# Fitting a minibinder to gamma-glutamylcyclotransferase

The site on this gamma-glutamylcyclotransferase, from the fly group Culicomorpha, posed a mixed chemical problem. Its loops presented aromatic rings, charged side chains and exposed backbone close together, so a binder had to cover nonpolar surface without stranding polar groups. All structures and binding effects here came from computation, not experiment.

Target sequence: MTMATETFYYFAYGSNLLAKRIHIQNPTAVRKGYGYLEDYSLDFFHYAARWRGAPATIVEQRGKKVWGAIWEIDNSNLADLDRQEGVHNSVYKALKLPVVMPNGTAMDCRVYQLVTSPYCLAPDAEDRPYERQPSKTYMNIIINGAKETGLPDDYITLLKRIKHNGNTGDPQLSLELEKPIDEL

Starting binder sequence: MTLAELLKDPEHSDEAYSALFYLFDSTADENGFDEEEKEAYKEELYRKFGVSAEEFEREMKFSEMLDNAN

Predicted structure:
């Protein structure tokens, strides 16, 4: 048995919702479906200078859902994904969580969560502090990835209500994703 | 919670330094600060909020690790 015949499933709820984004560091990723994490809420914390805003995380919150894409990835890219998520530096930690698919069944997926969780804010809270806001570029990537994945319309509407700081990502990021910075 | 409130609450230390760095970097970028201006602004923030330069530098390094994340 070779490593090339073995894969794992990864659940993405942030910028890796978008295929051209995830393929930068994870070229073997194939979208296999979508689903949600039960009893988690999407939130934002810290500051990623490249995005110029707070990156996404998940926070345990009874009764909430986080929708995302299910990617199948070759085991040969596992180290690259962990490196991207900063696992060895305790930036994000890897979890194995059940993702509920539209047919009602669950699939155990690798999911990344910030090691330090903030106090919980609803994703679309109108009083979300500036210092907890994602950038405009980051949200555009998440929303476009959500549309590409076919996530529910009411979830995409929620994403569009998330307060962002208006910042565009650095111009290099826009070129890498083949979108004009003004549209992000 | 406001930045001032977070900085006064020892149980929110990570949030406080994250918010302070967020404020610093976004303001420096928005105003096109050179390195001397950045250093002056850092010193102003340290004095105004009574915060650790060591903790601020740690948050800056942490932010660099987030550039490709999630």
């Amino acid at each position: 048995m070779t490593m090339a015949t073995e894969t794992f499933y990864y659940f993405a709820y942030g910028s890796n919702l978008l295929a051209k984004r995830i393929h930068i560091q994870n070229p073997t990723a194939v979208r296999k479906g979508y689903g949600y994490l039960e009893d988690y809420s999407l939130d934002f914390f810290h500051y990623a200078a490249r995005w110029r805003g707070a990156p996404a995380t998940i926070v345990e919150q009874r009764g909430k859902k986080v929708w995302g894409a299910i990617w199948e990835i070759d085991n040969s890219n596992l180290a690259d994904l962990d490196r991207q998520e900063g696992v060895h530096n305790s930036v994000y930690k890897a979890l194995k969580l059940p993702v509920v698919m539209p047919n009602g069944t669950a699939m155990d997926c690798r999911v990344y969560q910030l090691v330090t969780s903030p106090y919980c804010l609803a994703p679309d809270a109108e009083d979300r502090p500036y210092e907890r806001q994602p950038s405009k570029t980051y949200m555009n990537i998440i929303i476009n990835g959500a549309k590409e994945t076919g996530l529910p319309d009411d979830y995409i509407t929620l994403l569009k209500r998330i307060k962002h700081n208006g910042n565009t990502g650095d111009p290099q990021l826009s070129l890498e994703l083949e979108k004009p910075i003004d549209e992000l | 919670m406001t930045l001032a409130e977070l900085l006064k609450d020892p149980e929110h230390s990570d949030e406080a330094y994250s918010a302070l760095f967020y404020l610093f970097d976004s303001t420096a970028d928005e105003n096109g600060f050179d390195e001397e201006e950045k250093e002056a602004y850092k010193e102003e923030l340290y004095r105004k909020f009574g915060v650790s330069a060591e903790e601020f530098e740690r948050e800056m390094k942490f932010s660099e690790m987030l550039d490709n994340a999630n």

The 70-residue binder met the target through helix 2, helix 4 and its C-terminal tail. Each trial altered the best design so far, called the template, and was compared with it. Every substitution was in the binder.

## 1. Asp14→Ala + Tyr22→Phe + Phe33→Leu

Asp14→Ala + Tyr22→Phe + Phe33→Leu yielded a binder predicted to be about equivalent to the template. In helix 2, Ala14 settled against target Phe45, which aspartate had only grazed. Phe22 kept contact with target Tyr47 and Tyr130 but gave up the tyrosine's hydrogen bonds to target Asn165 and nearby backbone. Loop position 33 made no lasting target contact either way. Gains and losses may have cancelled, and the template stayed.

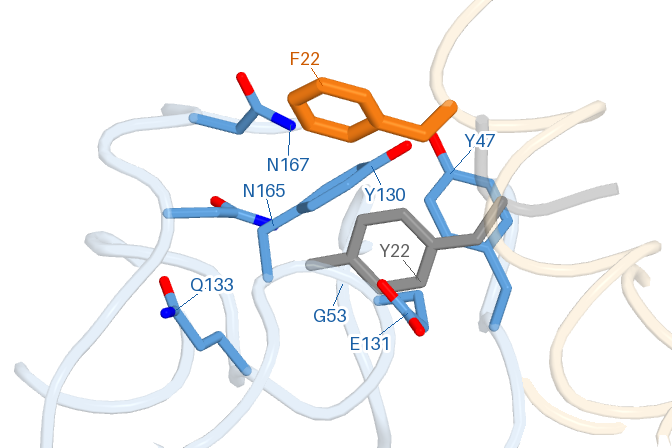
Tyr22→Phe near target Tyr47, Tyr130 and Asn165, with the old side chain gray, the new one orange and target residues blue. Each close-up shows one of several predicted models, with close polar atoms joined by dashes; the description keeps to bonds found in a majority of the models.

## 2. Asp67→Ser

In the Asp67→Ser variant, the modelled interaction was strengthened. This helix 4 position kept its hydrogen bonds to the backbone of target Ala49 and Arg50, and its own backbone gained one to target Trp51. A small, neutral side chain may have fitted this loop more closely, outweighing a lost hydrogen bond between binder Asn68 and target Gln25. The variant became the template.

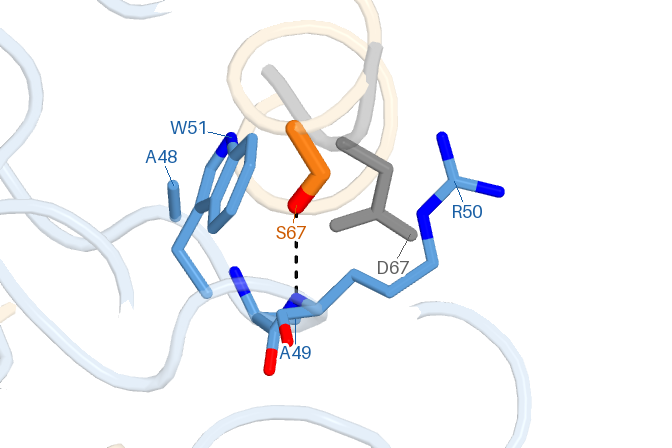
Asp67→Ser beside target Ala49, Arg50 and Trp51.

## 3. Asn70→Tyr

For Asn70→Tyr, the predicted strength of binding shrank sharply. The terminal asparagine had hydrogen-bonded to target Tyr13, Tyr92 and the backbone of Ala56. Tyrosine lost those bonds, although it touched more of the pocket, including target Tyr10 and Gly14, and bonded to the backbone of target Phe11. Bulk apparently could not replace a well-matched amide, and the substitution was dropped.

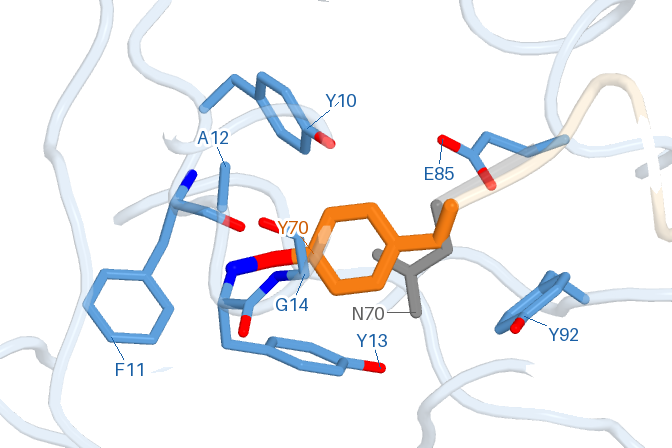
Asn70→Tyr among target Tyr10, Phe11, Tyr13, Gly14 and Tyr92.

## 4. Tyr22→Phe

Tyr22→Phe, applied alone, yielded computed binding comparable to the template's. The ring still lay against target Tyr47 and Tyr130, while the hydrogen bond to target Asn165 disappeared with the hydroxyl. That bond seemed to contribute little, perhaps because water could serve as an equally good partner. The template kept its tyrosine.

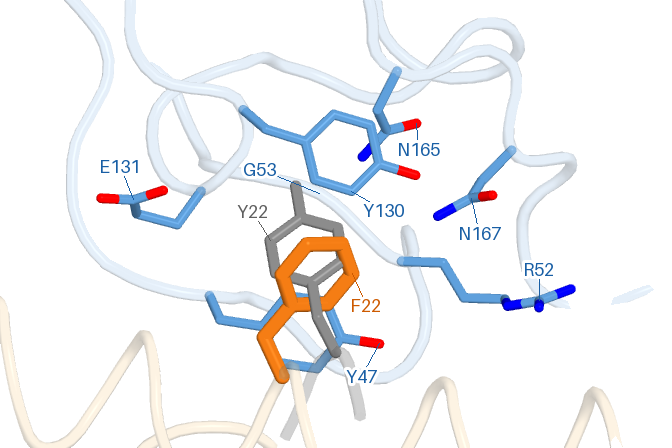
Tyr22→Phe beside target Tyr47, Tyr130 and Asn165.

## 5. Met65→Ile

In the Met65→Ile variant, the predicted interaction was weakened. Both side chains reached from helix 4 to target Asn89 and Val91, so the contacts alone did not explain the loss. Flexible methionine may have followed this surface better than shorter, β-branched isoleucine. Methionine was retained.

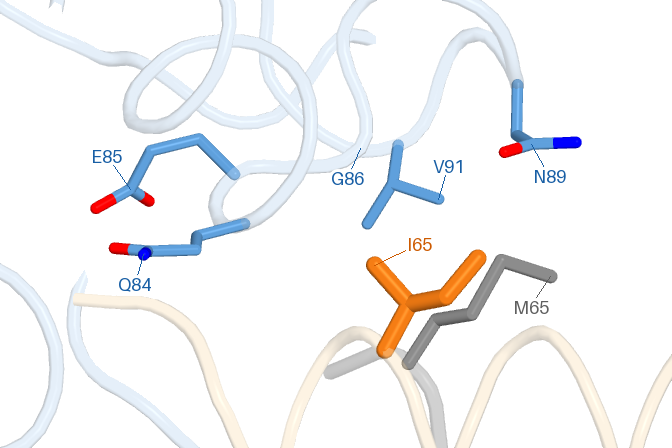
Met65→Ile next to target Asn89 and Val91.

## 6. Phe21→Asp

For Phe21→Asp, the expected strength of binding fell. Aspartate still touched target Tyr47 from helix 2, but offered a small charged group in place of a broad nonpolar ring, probably a poorer cover for tyrosine. Binder Ser63 also lost its hydrogen bonds to the backbone of target Tyr47 and Ala49. The template was unchanged.

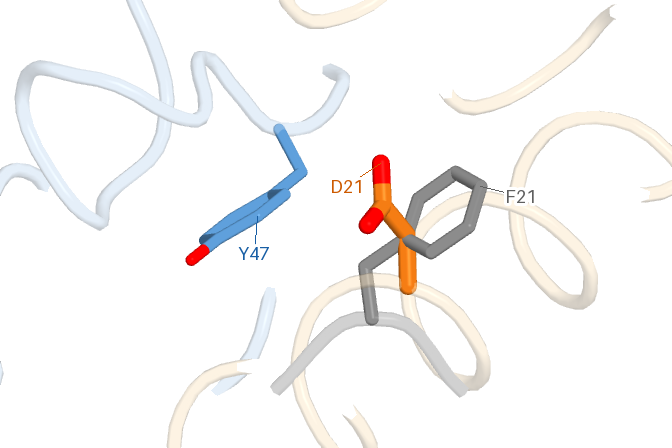
Phe21→Asp against target Tyr47.

## 7. Met65→Asn

Met65→Asn yielded a much looser binder in the prediction. Where methionine had rested on target Asn89 and Val91, asparagine only brushed them and Gln84. A short polar side chain probably left the valine poorly covered, which fitted the smaller loss with nonpolar isoleucine. The variant was set aside.

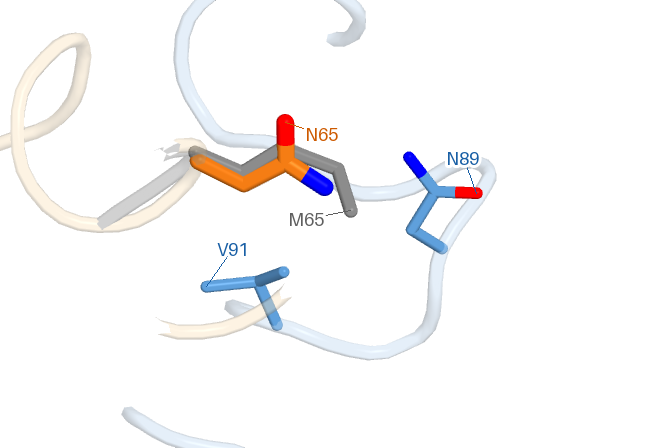
Met65→Asn near target Asn89 and Val91.

## 8. Leu6→Lys + Asp14→Ala + Tyr22→Phe

In the Leu6→Lys + Asp14→Ala + Tyr22→Phe variant, the computed interaction was strengthened. Position 6, in helix 1, had no lasting target contact before or after. Ala14 kept target Phe45 but lost His46, and Phe22 touched target Asn165 instead of hydrogen-bonding to it. Binder Glu15 and Ser18 gained contact with target Arg132 and Glu131, respectively, although Glu15 also neared the like charge of Glu131. Helix 2 may have seated better, but no single substitution could be credited. All three entered the template.

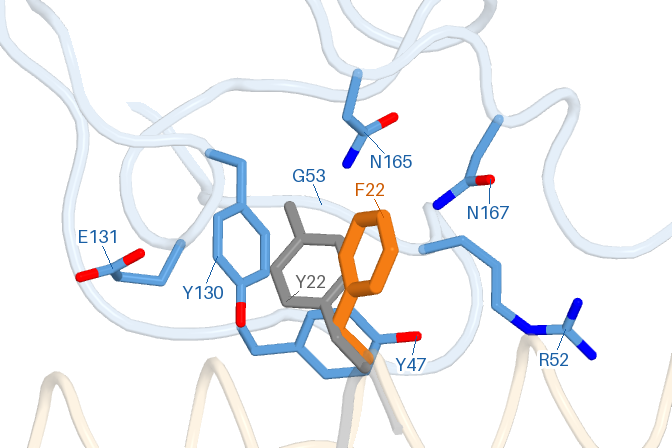
Tyr22→Phe near target Tyr47, Tyr130 and Asn165.

## 9. Ser18→Lys

For Ser18→Lys, the modelled strength of binding dropped steeply. Serine had hydrogen-bonded to the backbone of target His46 and Tyr47, whereas lysine found no stable partner, even in target Glu131. Binder Ala14 and Glu15 also left target Phe45, suggesting that the long side chain had displaced helix 2. Serine stayed.

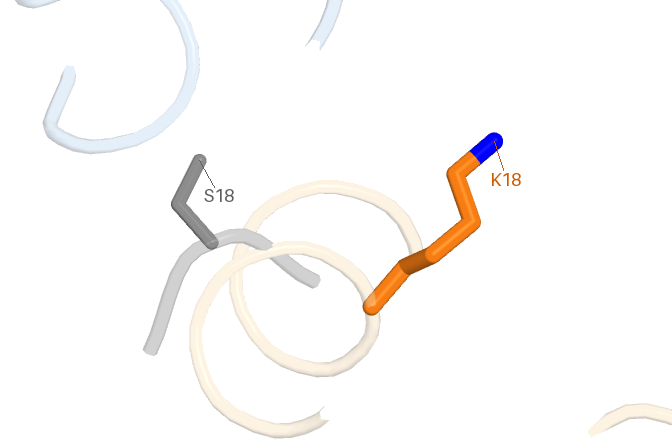
Ser18→Lys, with the old binder laid onto the new pose and no target residue close enough to draw.

## 10. Asp25→Glu + Ser63→Tyr + Met65→His

Asp25→Glu + Ser63→Tyr + Met65→His yielded a far looser predicted binder, whose position on the target was too uncertain to assign contacts. In the template, Asp25 in helix 2 had hydrogen-bonded to target Tyr47 and formed a salt bridge with Arg52. In helix 4, Ser63 had bonded to the backbone of target Tyr47 and Ala49, and Met65 had covered target Val91. Crowding by tyrosine was plausible, but the three effects could not be separated. None was kept.

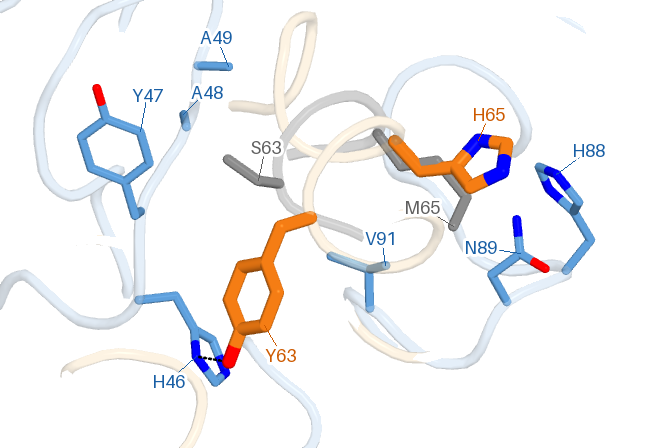
Ser63→Tyr + Met65→His near target Tyr47, Ala49, Asn89 and Val91.

## 11. Glu59→Gln

In the Glu59→Gln variant, the predicted interaction grew stronger. Neither residue at this helix 4 position made lasting contact with the target, but binder Glu64 gained a salt bridge to target Arg50. Removing a negative charge may have helped indirectly, though the contacts did not show how. This variant became the template.

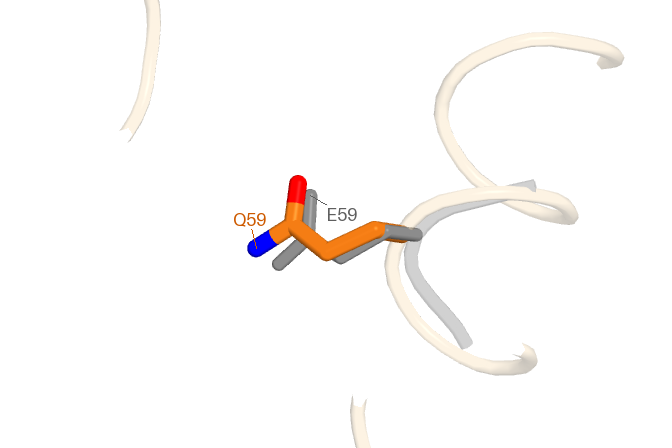
Glu59→Gln, with no target residue close enough to draw.

## 12. Phe62→Leu

For Phe62→Leu, the computed strength of binding shrank. Phenylalanine had spanned target His46 and Val91 from helix 4, while leucine lost His46 and only skimmed Asn89 and Val91. Binder Glu64 also lost its salt bridge. Nonpolar character seemed insufficient without the reach of a flat ring, and phenylalanine remained.

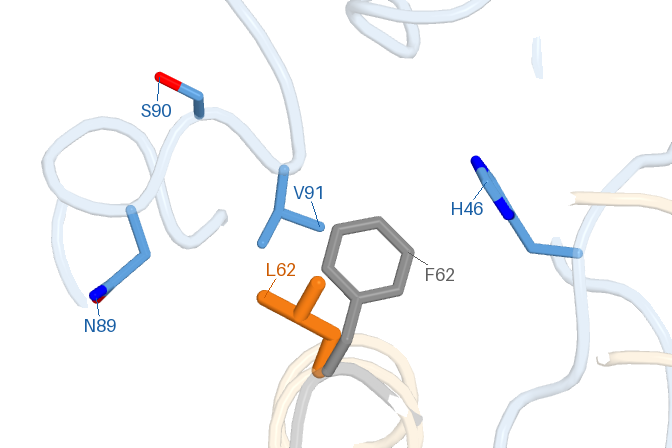
Phe62→Leu among target His46, Asn89 and Val91.

## 13. Met65→Ile

Met65→Ile, applied to the newer template, again yielded a looser predicted binder. Contact with target Asn89 and Val91 persisted, but binder Glu64 lost its hold on target Ala49 and Arg50. The repeat suggested that side-chain shape mattered at position 65, and the substitution was discarded.

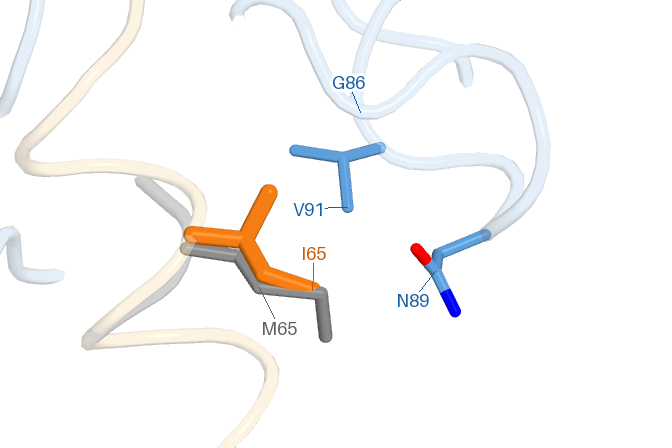
Met65→Ile beside target Gly86, Asn89 and Val91.

## 14. Phe22→Leu + Phe62→His + Glu64→Val

In the Phe22→Leu + Phe62→His + Glu64→Val variant, the modelled interaction was roughly preserved. Leu22 still met target Tyr47 and Tyr130. His62 lost target Val91 but, unlike leucine, kept His46, consistent with a ring being useful there. Val64 could not pair with target Arg50, so that salt bridge appeared dispensable in this combination. The template did not change.

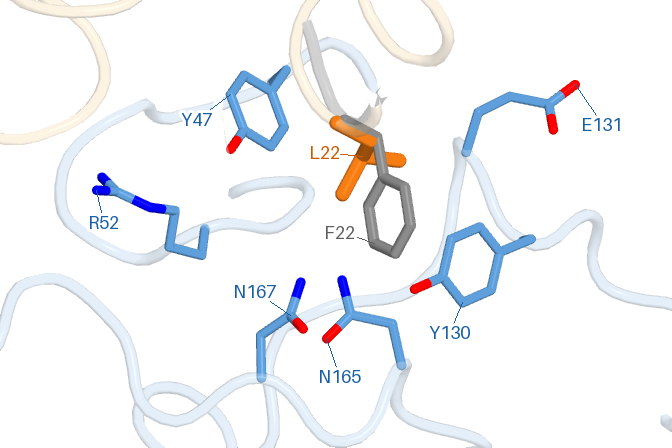
Phe22→Leu near target Tyr47, Tyr130 and Glu131.

## 15. Ala14→Lys

For Ala14→Lys, the predicted strength of binding fell greatly. Lysine touched target His46 as well as Phe45, but binder Ser18, Phe22 and Glu64 lost their contacts with target Glu131, Asn165 and Arg50, respectively. Since the shorter aspartate had been tolerated, lysine's length or positive charge may have disturbed the fit. Alanine was kept.

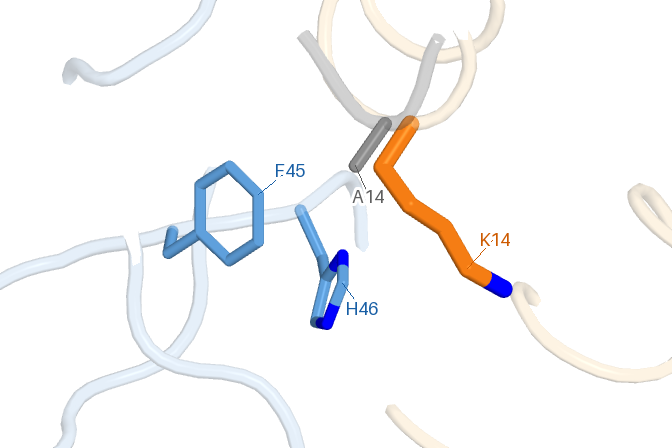
Ala14→Lys against target Phe45 and His46.

## What this target wanted

The best design came from trial 11 and carried Leu6→Lys + Asp14→Ala + Tyr22→Phe + Glu59→Gln + Asp67→Ser. It was predicted to bind far better than the starting design, with a confidently modelled interface.

Final binder sequence: MTLAEKLKDPEHSAEAYSALFFLFDSTADENGFDEEEKEAYKEELYRKFGVSAEEFERQMKFSEMLSNAN

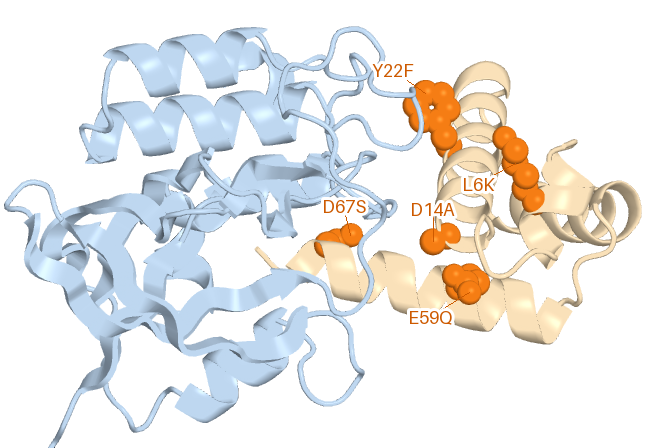
The final complex, with the target pale blue, the binder pale orange and side chains that differ from the start as orange spheres.

On binder helix 2, the predictions favored a small residue at 14 against target Phe45, serine at 18 to bond with target backbone, and phenylalanine at 21 against target Tyr47. Position 22 accepted tyrosine or phenylalanine, and leucine in one combination.

On helix 4, they favored a ring at 62 against target His46, methionine at 65 over target Val91, and serine at 67 along the target's Ala49–Trp51 loop, followed by Asn70 in its polar pocket. Glutamine was preferred to glutamate at 59, outside the contact surface. Binder Asp25, Asp29, Ser63, Leu66 and Asn68 also carried the interface, but were never varied alone.

The choices to avoid were lysine at binder positions 14 and 18, aspartate at 21, leucine at 62, isoleucine or asparagine at 65, and tyrosine at 70. Overall, the predictions favored compact polar groups where the target offered hydrogen bonds, and well-fitted nonpolar side chains over its rings and valine.